# Swapping side chains on a nanobody against a GNAT acetyltransferase

The nanobody covered a mixed surface on a GNAT family acetyltransferase from Pseudovibrio: helices rich in aromatic residues and methionine, neighbouring strands, and an acidic loop.

Target sequence: MDIVEFAPEHMEHLLDIWLKASVQAHDFIPSSFWEGMLPAMQDTYLPAARTWVALDNGQPQGFVSLVEDNLAALFVSPDQQGKGIGRLLMSRAKAQSKRLQLTVYKENVSAYGFYLAQGFSVLNEQSDPHTGHPELLMEWVGD

Starting nanobody: DVQLQASGGGSVQAGGSLRLSCVASQNNVKLAVVGWYRQVPGSQRERVALILFFSVIYAGSVEGRFTISRDNAKNSIYLQMNNLKPEDSAVYYCRARGTESYWGQGTQVTVSS

In silico complex, binder last:
Amino acid sequence: MDIVEFAPEHMEHLLDIWLKASVQAHDFIPSSFWEGMLPAMQDTYLPAARTWVALDNGQPQGFVSLVEDNLAALFVSPDQQGKGIGRLLMSRAKAQSKRLQLTVYKENVSAYGFYLAQGFSVLNEQSDPHTGHPELLMEWVGD
Amino acid sequence: DVQLQASGGGSVQAGGSLRLSCVASQNNVKLAVVGWYRQVPGSQRERVALILFFSVIYAGSVEGRFTISRDNAKNSIYLQMNNLKPEDSAVYYCRARGTESYWGQGTQVTVSS
Repeated sequence: MDIVEFAPEHMEHLLDIWLKASVQAHDFIPSSFWEGMLPAMQDTYLPAARTWVALDNGQPQGFVSLVEDNLAALFVSPDQQGKGIGRLLMSRAKAQSKRLQLTVYKENVSAYGFYLAQGFSVLNEQSDPHTGHPELLMEWVGD
Repeated sequence: DVQLQASGGGSVQAGGSLRLSCVASQNNVKLAVVGWYRQVPGSQRERVALILFFSVIYAGSVEGRFTISRDNAKNSIYLQMNNLKPEDSAVYYCRARGTESYWGQGTQVTVSS
């Protein structure tokens, strides 16, 4: 499993990972919300971030995106979850910054539990203005 | 070539409110991340509020009092500041990021006790 910088040839696979993982993790949100965001992910959000990709024999299995000290995205292909790929991607993110912040839907129990295990703590809870669902703001501080 | 024009600063007594505005000069540039920062002379700029992908993130010192928003049709970014404290006095800068990062000129906010 190699962690490499994002390159344009990865885009199609990353969008597929992002969509499938987002839909799987957010059964409280209609899948059409995530599908509607694909153009923005491709054309606007991913180009503006620093992204690293986990490759297995050249095939993307997950990715992490940072904008400054914000963990904007961390996704692993649904069929590859539970194999430590998320930890590898998080380790790369932590190497880039002394502090990371993120939001996670409170109802996404799996992701919330993962971030707690990675040393994040909850700073507050608020309602997501896009969906109305509660979110947790979480922070990790390195040494 | 994208220019950000910040406005809405001024003087207000503690407990008061101000609304900052920031207008981008080019509407054909996709801005993925927008935010407000503030700086007191002699200190580094600190992030106040950020809209990032689907997330909104606030500094702990302003959480619950400040609200960031954007209006893409007007190429505008706003910061509603309520219950202002003297510690909020600073020059406030808007920032926007697509593939490149852009900063506004800054607008002074002064909160008197």

The structures, and the binding verdicts drawn from them, were all computed rather than measured. Numbering runs sequentially along each chain, with no antibody scheme. Each candidate was built on the current lead, the best design up to that point. Swapped residues always belong to the binder, and the residues they touch to the target.

## 1. Position 52

The first candidate had phenylalanine in place of Leu52, a CDR2 residue lying against the target's Val67, Asn70 and Ala72. Binding was predicted to be on par with the starting design, which remained the lead. The ring met the same partners, so its extra bulk apparently added little.

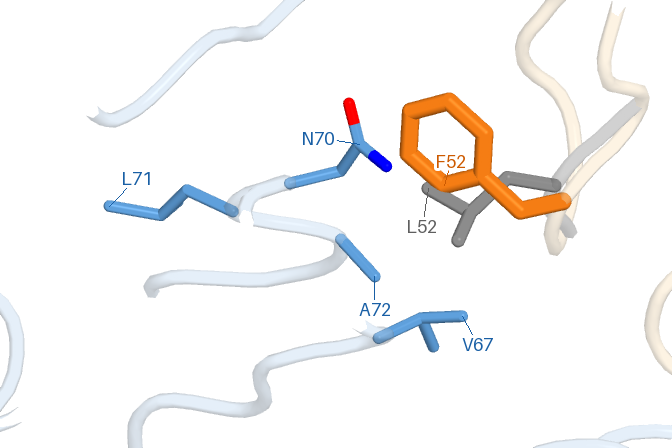
Phenylalanine (orange) in place of Leu52 (gray), with the target's Val67, Asn70 and Ala72 in blue. The close-ups each come from a single predicted structure, whose polar contacts are dashed; only those that persist from model to model count as bonds in the text.

## 2. Position 33

In CDR1, histidine went in place of Val33, which touched the target's Val67. The variant was modelled to be about as good a binder as the current lead and was not kept. Histidine also reached Tyr45 and Ala48, but the cost of burying a polar ring may have offset the wider contact.

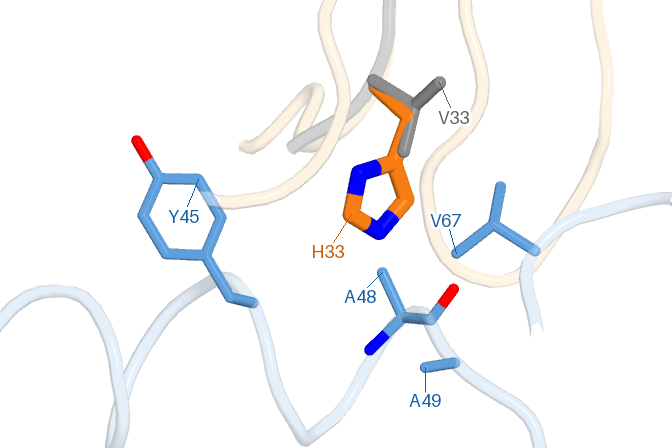
Histidine in place of Val33, with the target's Tyr45, Ala48 and Val67.

## 3. Position 97

This candidate had leucine in place of Arg97, a CDR3 residue that rested on the target's Val67 and hydrogen-bonded to the Ala48 backbone. Its computed interaction roughly matched that of the current lead, which stood. Leucine only grazed Val67, suggesting that the arginine's contacts were worth little at this stage.

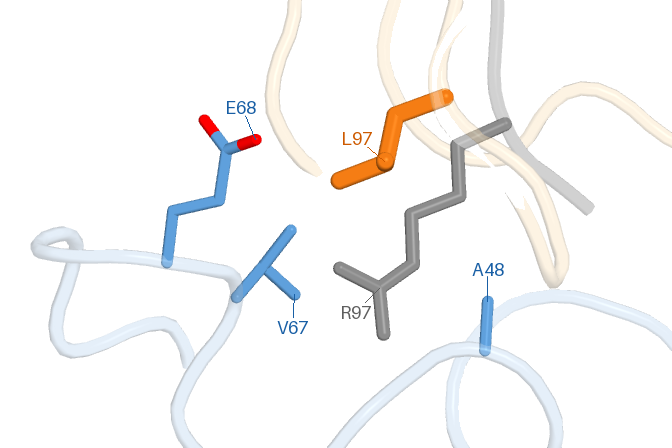
Leucine in place of Arg97, with the target's Ala48, Val67 and Glu68.

## 4. Positions 30 and 56

Glycine went in place of Lys30, which lay against the target's Thr44, and serine in place of Val56, which touched Pro129 and made a backbone hydrogen bond to Gln126. The mutant was expected to bind less tightly than the current lead. Gly30 kept little contact with Thr44, while Ser56 retained valine's partners. Either smaller residue could have been responsible.

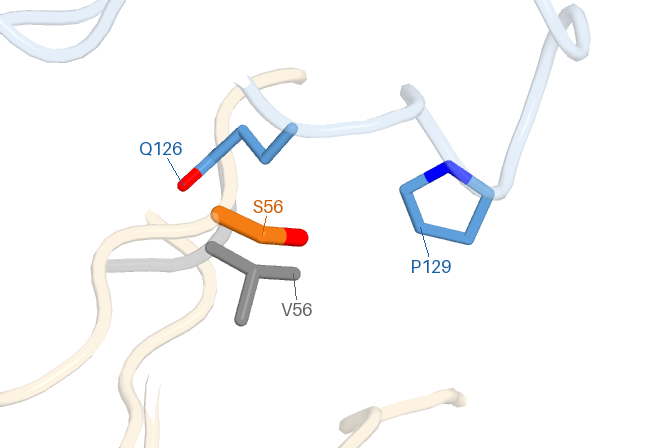
Serine in place of Val56, with the target's Gln126 and Pro129.

## 5. Positions 53 and 95

Methionine went in place of Phe53, which sat against the target's Tyr45, Val67 and Ala72, and lysine in place of Arg95, which formed a salt bridge with Glu68. The prediction was that the pair strengthened binding, and this candidate became the current lead.

Lys95 kept the bridge. Met53 lay against the helical Met37, Met41 and Tyr45, while the binder's Phe54 shifted from Met41 and Tyr45 toward Phe33 and Trp34. A flexible methionine may have let both side chains settle into this greasy patch, though it was not tested alone.

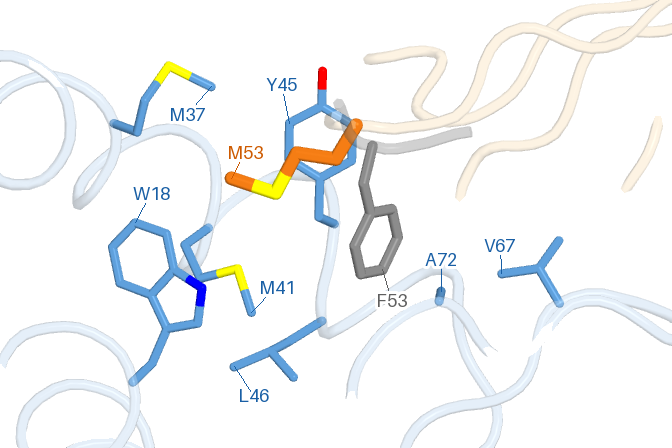
Methionine in place of Phe53, with the target's Met37, Met41, Tyr45, Val67 and Ala72.

## 6. Positions 31, 32, 98 and 99

CDR1 received phenylalanine in place of Leu31 and glycine in place of Ala32, and CDR3 received asparagine in place of Gly98 and serine in place of Thr99. Ala32 had rested on the target's Thr44 and Tyr45, while the others only skirted Thr44, Pro47 or Ala48. Predicted binding was stronger than the current lead's, and all four swaps were carried forward.

None of the new residues made firm contact, so the contacts did not explain the gain. Glycine might have eased the fit beside the helix, but no single swap could be credited.

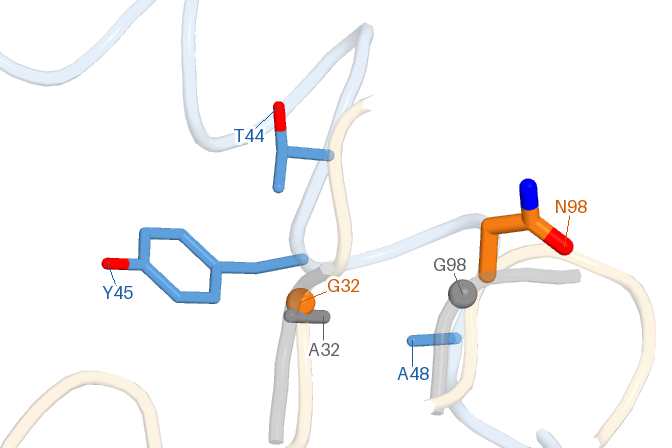
Glycine in place of Ala32 and asparagine in place of Gly98, with the target's Thr44, Tyr45 and Ala48.

## 7. Position 95

Arginine returned in place of Lys95, which was paired with the target's Glu68. This variant was modelled as a better binder and took over as the current lead. Arg95 kept the salt bridge, and the binder's Arg97 left the Ala48 backbone to bridge Glu68 too. Arginine's broad, flat charged group probably engaged the carboxylate better than lysine's amine.

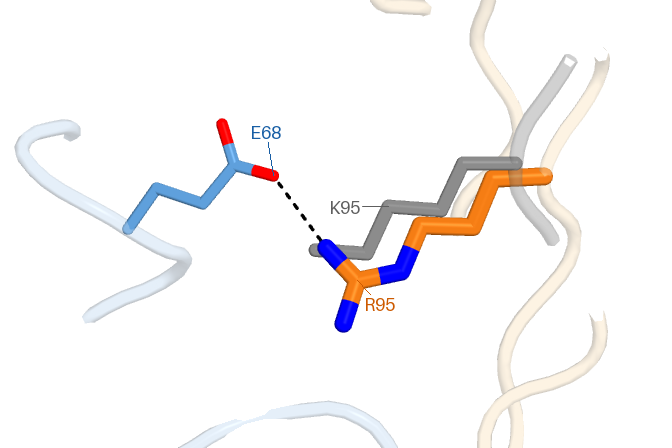
Arginine in place of Lys95, with the target's Glu68.

## 8. Positions 95 and 97

Leucine went in place of Arg95 and lysine in place of Arg97, both of which bridged the target's Glu68. Carrying these swaps, the binder formed a far weaker computed interaction than the current lead. Leu95 found no steady partner, Lys97 turned to Ala48 and Val67, and the binder's Tyr37 lost its hydrogen bond to Glu68. Dismantling the network around that acid was the likely cause.

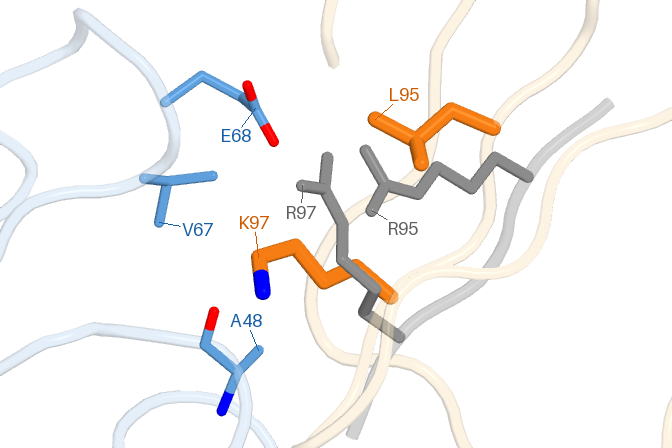
Leucine in place of Arg95 and lysine in place of Arg97, with the target's Ala48, Val67 and Glu68.

## 9. Positions 32, 33, 54 and 55

This candidate had leucine in place of Gly32, isoleucine in place of Val33, arginine in place of Phe54 and glutamine in place of Ser55. Gly32 had brushed the target's Thr44 and Tyr45, Val33 touched Ala48 and Val67, Phe54 nestled among Trp18, Phe33, Trp34 and Met37, and Ser55 met Thr103. The mutant was expected to bind far less tightly than the current lead.

New contacts did form: Leu32 pressed against Thr44 and Tyr45, Arg54 bridged Glu135, and Gln55 hydrogen-bonded to Asn70 and Thr103. They perhaps could not repay the loss of phenylalanine's hydrophobic burial, although crowding in CDR1 was another possibility.

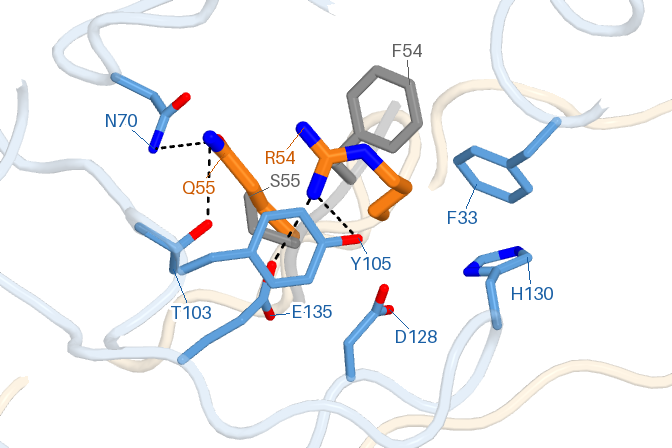
Arginine in place of Phe54 and glutamine in place of Ser55, with the target's Phe33, Asn70, Thr103, Tyr105 and Glu135.

## 10. Position 32

Lysine went in place of Gly32, which lay lightly against the target's Thr44 and Tyr45. The prediction was that this swap greatly weakened binding relative to the current lead. Lys32 made fuller contact with both, while the binder's Val33 moved from Val67 to Tyr45. The long side chain seemed to displace CDR1, so more contact need not mean a better fit.

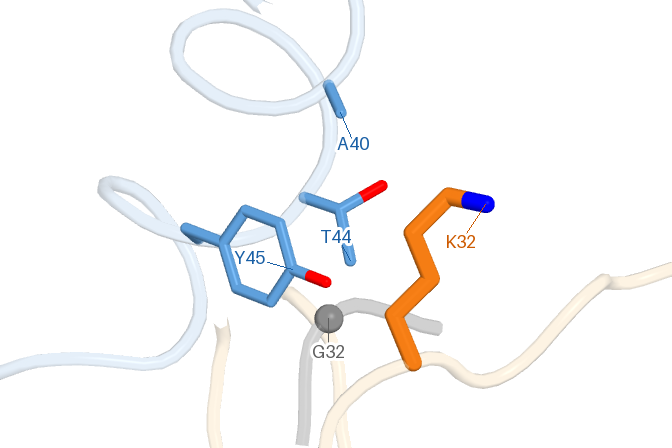
Lysine in place of Gly32, with the target's Ala40, Thr44 and Tyr45.

## 11. Positions 33, 95, 98 and 99

The swaps were isoleucine in place of Val33, lysine in place of Arg95, glycine in place of Asn98 and threonine in place of Ser99. Val33 had touched the target's Ala48 and Val67, Arg95 bridged Glu68, and the other two hovered near Pro47 and Ala48. Predicted binding fell below the current lead's. Ile33 kept valine's partners, but Lys95 scarcely reached Glu68, a plausible cause given candidate 7.

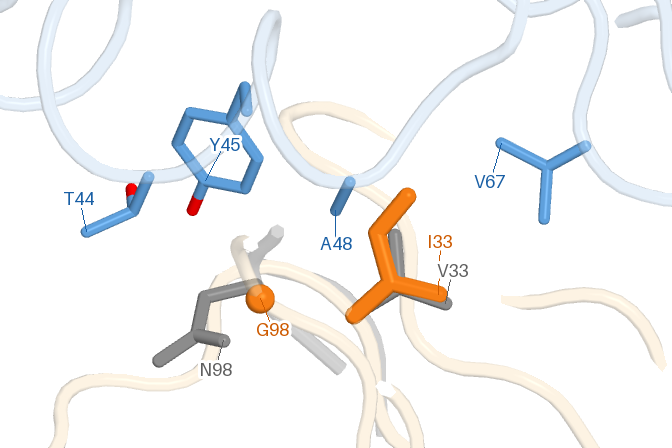
Isoleucine in place of Val33 and glycine in place of Asn98, with the target's Tyr45, Ala48 and Val67.

## 12. Positions 52, 54, 56 and 99

Here lysine went in place of Leu52, leucine in place of Phe54, asparagine in place of Val56 and aspartate in place of Ser99. Leu52 had touched the target's Val67 and Asn70, Phe54 filled the aromatic patch, Val56 bonded to Gln126 through its backbone, and Ser99 skirted Pro47 and Ala48. The variant was modelled as a much worse binder than the current lead.

Lys52 left Val67, Leu54 missed Trp18 and Trp34, and the binder's Met53 lost Trp18 and Met37. Thinner hydrophobic contact across CDR2 probably contributed.

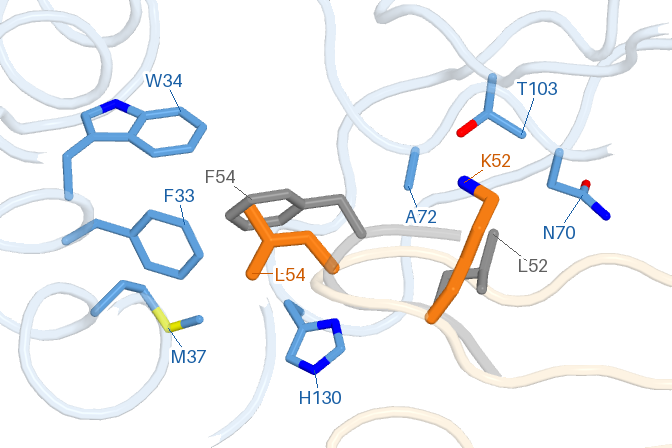
Lysine in place of Leu52 and leucine in place of Phe54, with the target's Phe33, Trp34, Met37 and Asn70.

## 13. Positions 32 and 52

Valine went in place of Gly32, beside the target's Thr44 and Tyr45, and phenylalanine in place of Leu52, against Val67 and Asn70. The computed interaction was far weaker than the current lead's, and the binder could not be placed reliably enough to read contacts. Since Phe52 had been tolerated in the starting design, suspicion fell on the branched valine.

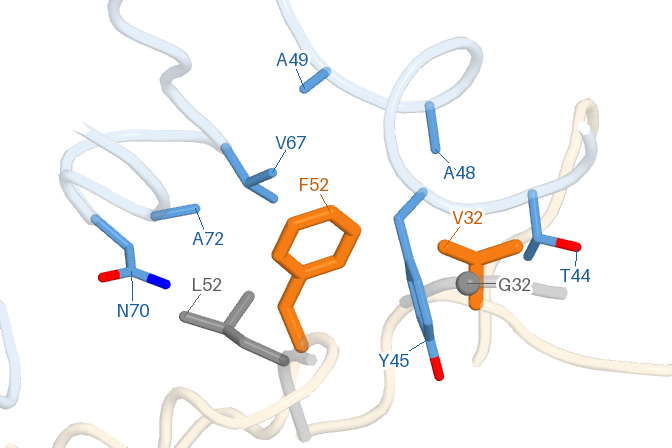
Valine in place of Gly32 and phenylalanine in place of Leu52, with the target's Thr44, Tyr45, Val67 and Asn70.

## 14. Positions 53, 54, 56 and 101

This candidate had proline in place of Met53, leucine in place of Phe54, isoleucine in place of Val56 and aspartate in place of Ser101. Met53 and Phe54 had covered the target's hydrophobic helices, with a backbone bond from Met53 to His130. Val56 bonded to Gln126, and Ser101 had no steady partner. The mutant was expected to bind far less tightly than the current lead.

Pro53 retained only Tyr45, Leu54 only Trp34 and Met37, and Ile56 lost the Gln126 bond. Proline may have distorted CDR2 while the smaller side chains underfilled the patch.

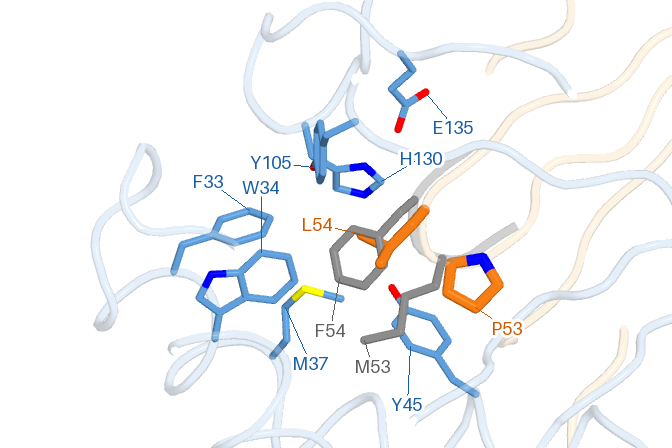
Proline in place of Met53 and leucine in place of Phe54, with the target's Phe33, Trp34, Met37, Tyr45 and His130.

## 15. Positions 30 and 32

Histidine went in place of both Lys30 and Gly32, which brushed the target's Thr44 and, for Gly32, Tyr45. The prediction was that the pair weakened binding relative to the current lead. His30 stayed peripheral, while His32 leaned on Ala40, Thr44 and Tyr45. The binder's Val33 again left Val67, hinting at the displacement seen with Lys32.

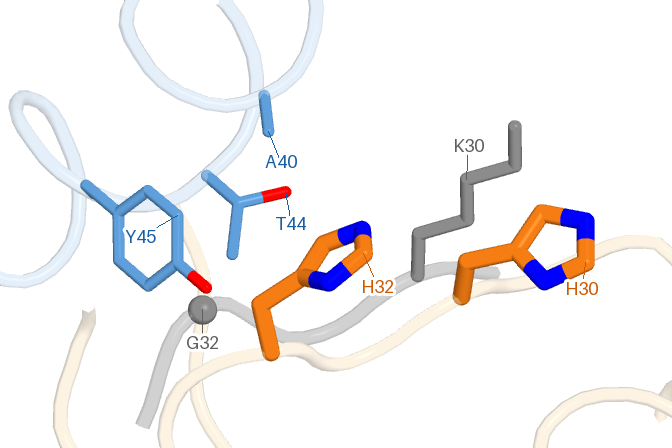
Histidine in place of Lys30 and Gly32, with the target's Ala40, Thr44 and Tyr45.

## 16. Position 30

Arginine went in place of Lys30, which only skimmed the target's Thr44. Binding was predicted to be on par with the current lead, which stood. Arg30 was equally peripheral, so exchanging one positive residue for another presumably changed little.

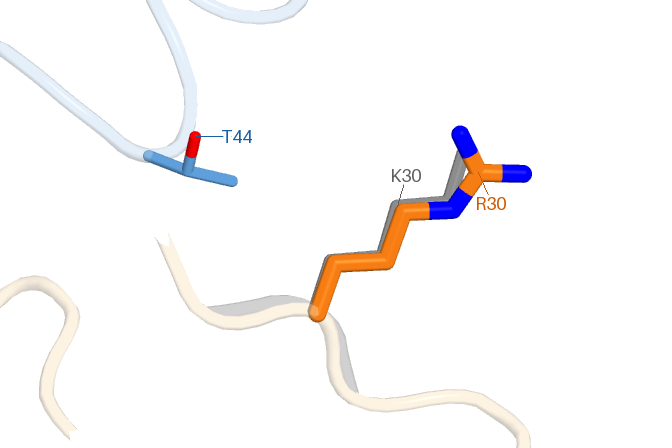
Arginine in place of Lys30, with the target's Thr44.

## The final design

Candidate 7 was the best overall, with a confidently modelled interface and far stronger predicted binding than the start. It carried the new Phe31, Gly32, Met53, Asn98 and Ser99, with the original Arg95 restored.

Final nanobody: DVQLQASGGGSVQAGGSLRLSCVASQNNVKFGVVGWYRQVPGSQRERVALILMFSVIYAGSVEGRFTISRDNAKNSIYLQMNNLKPEDSAVYYCRARNSESYWGQGTQVTVSS

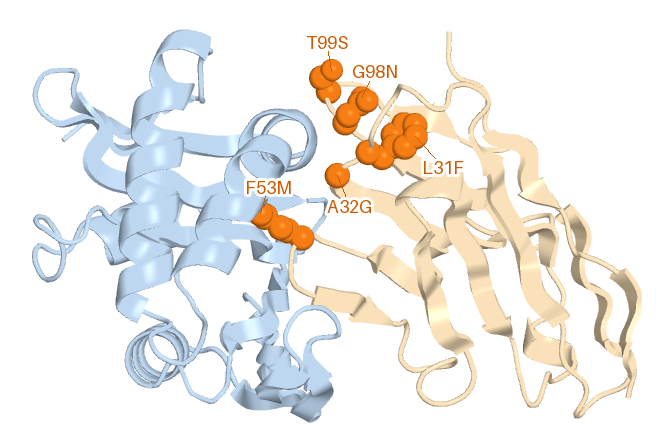
The final complex, with the target in pale blue, the binder in pale orange and side chains that differ from the start as orange spheres.

## What this target wants

The predictions favored a hydrophobic CDR2, with flexible Met53 and aromatic Phe54 against the target's Trp18, Phe33, Trp34, Met37, Met41 and Tyr45. The binder's Leu52 and Val33 supplied nonpolar cover for Val67, and its Val56 backbone bonded to Gln126.

They also favored positive charge facing the target's Glu68 and Asp69. Arginine was preferred to lysine at binder position 95, supported by Arg97 and the framework's Arg47 and Tyr37.

Binder position 32 appeared to need a very small residue, since every candidate with something larger than alanine there was predicted to bind worse. The predictions also argued against stripping charge from around Glu68 and, from combined swaps only, against proline at 53 or leucine or arginine at 54.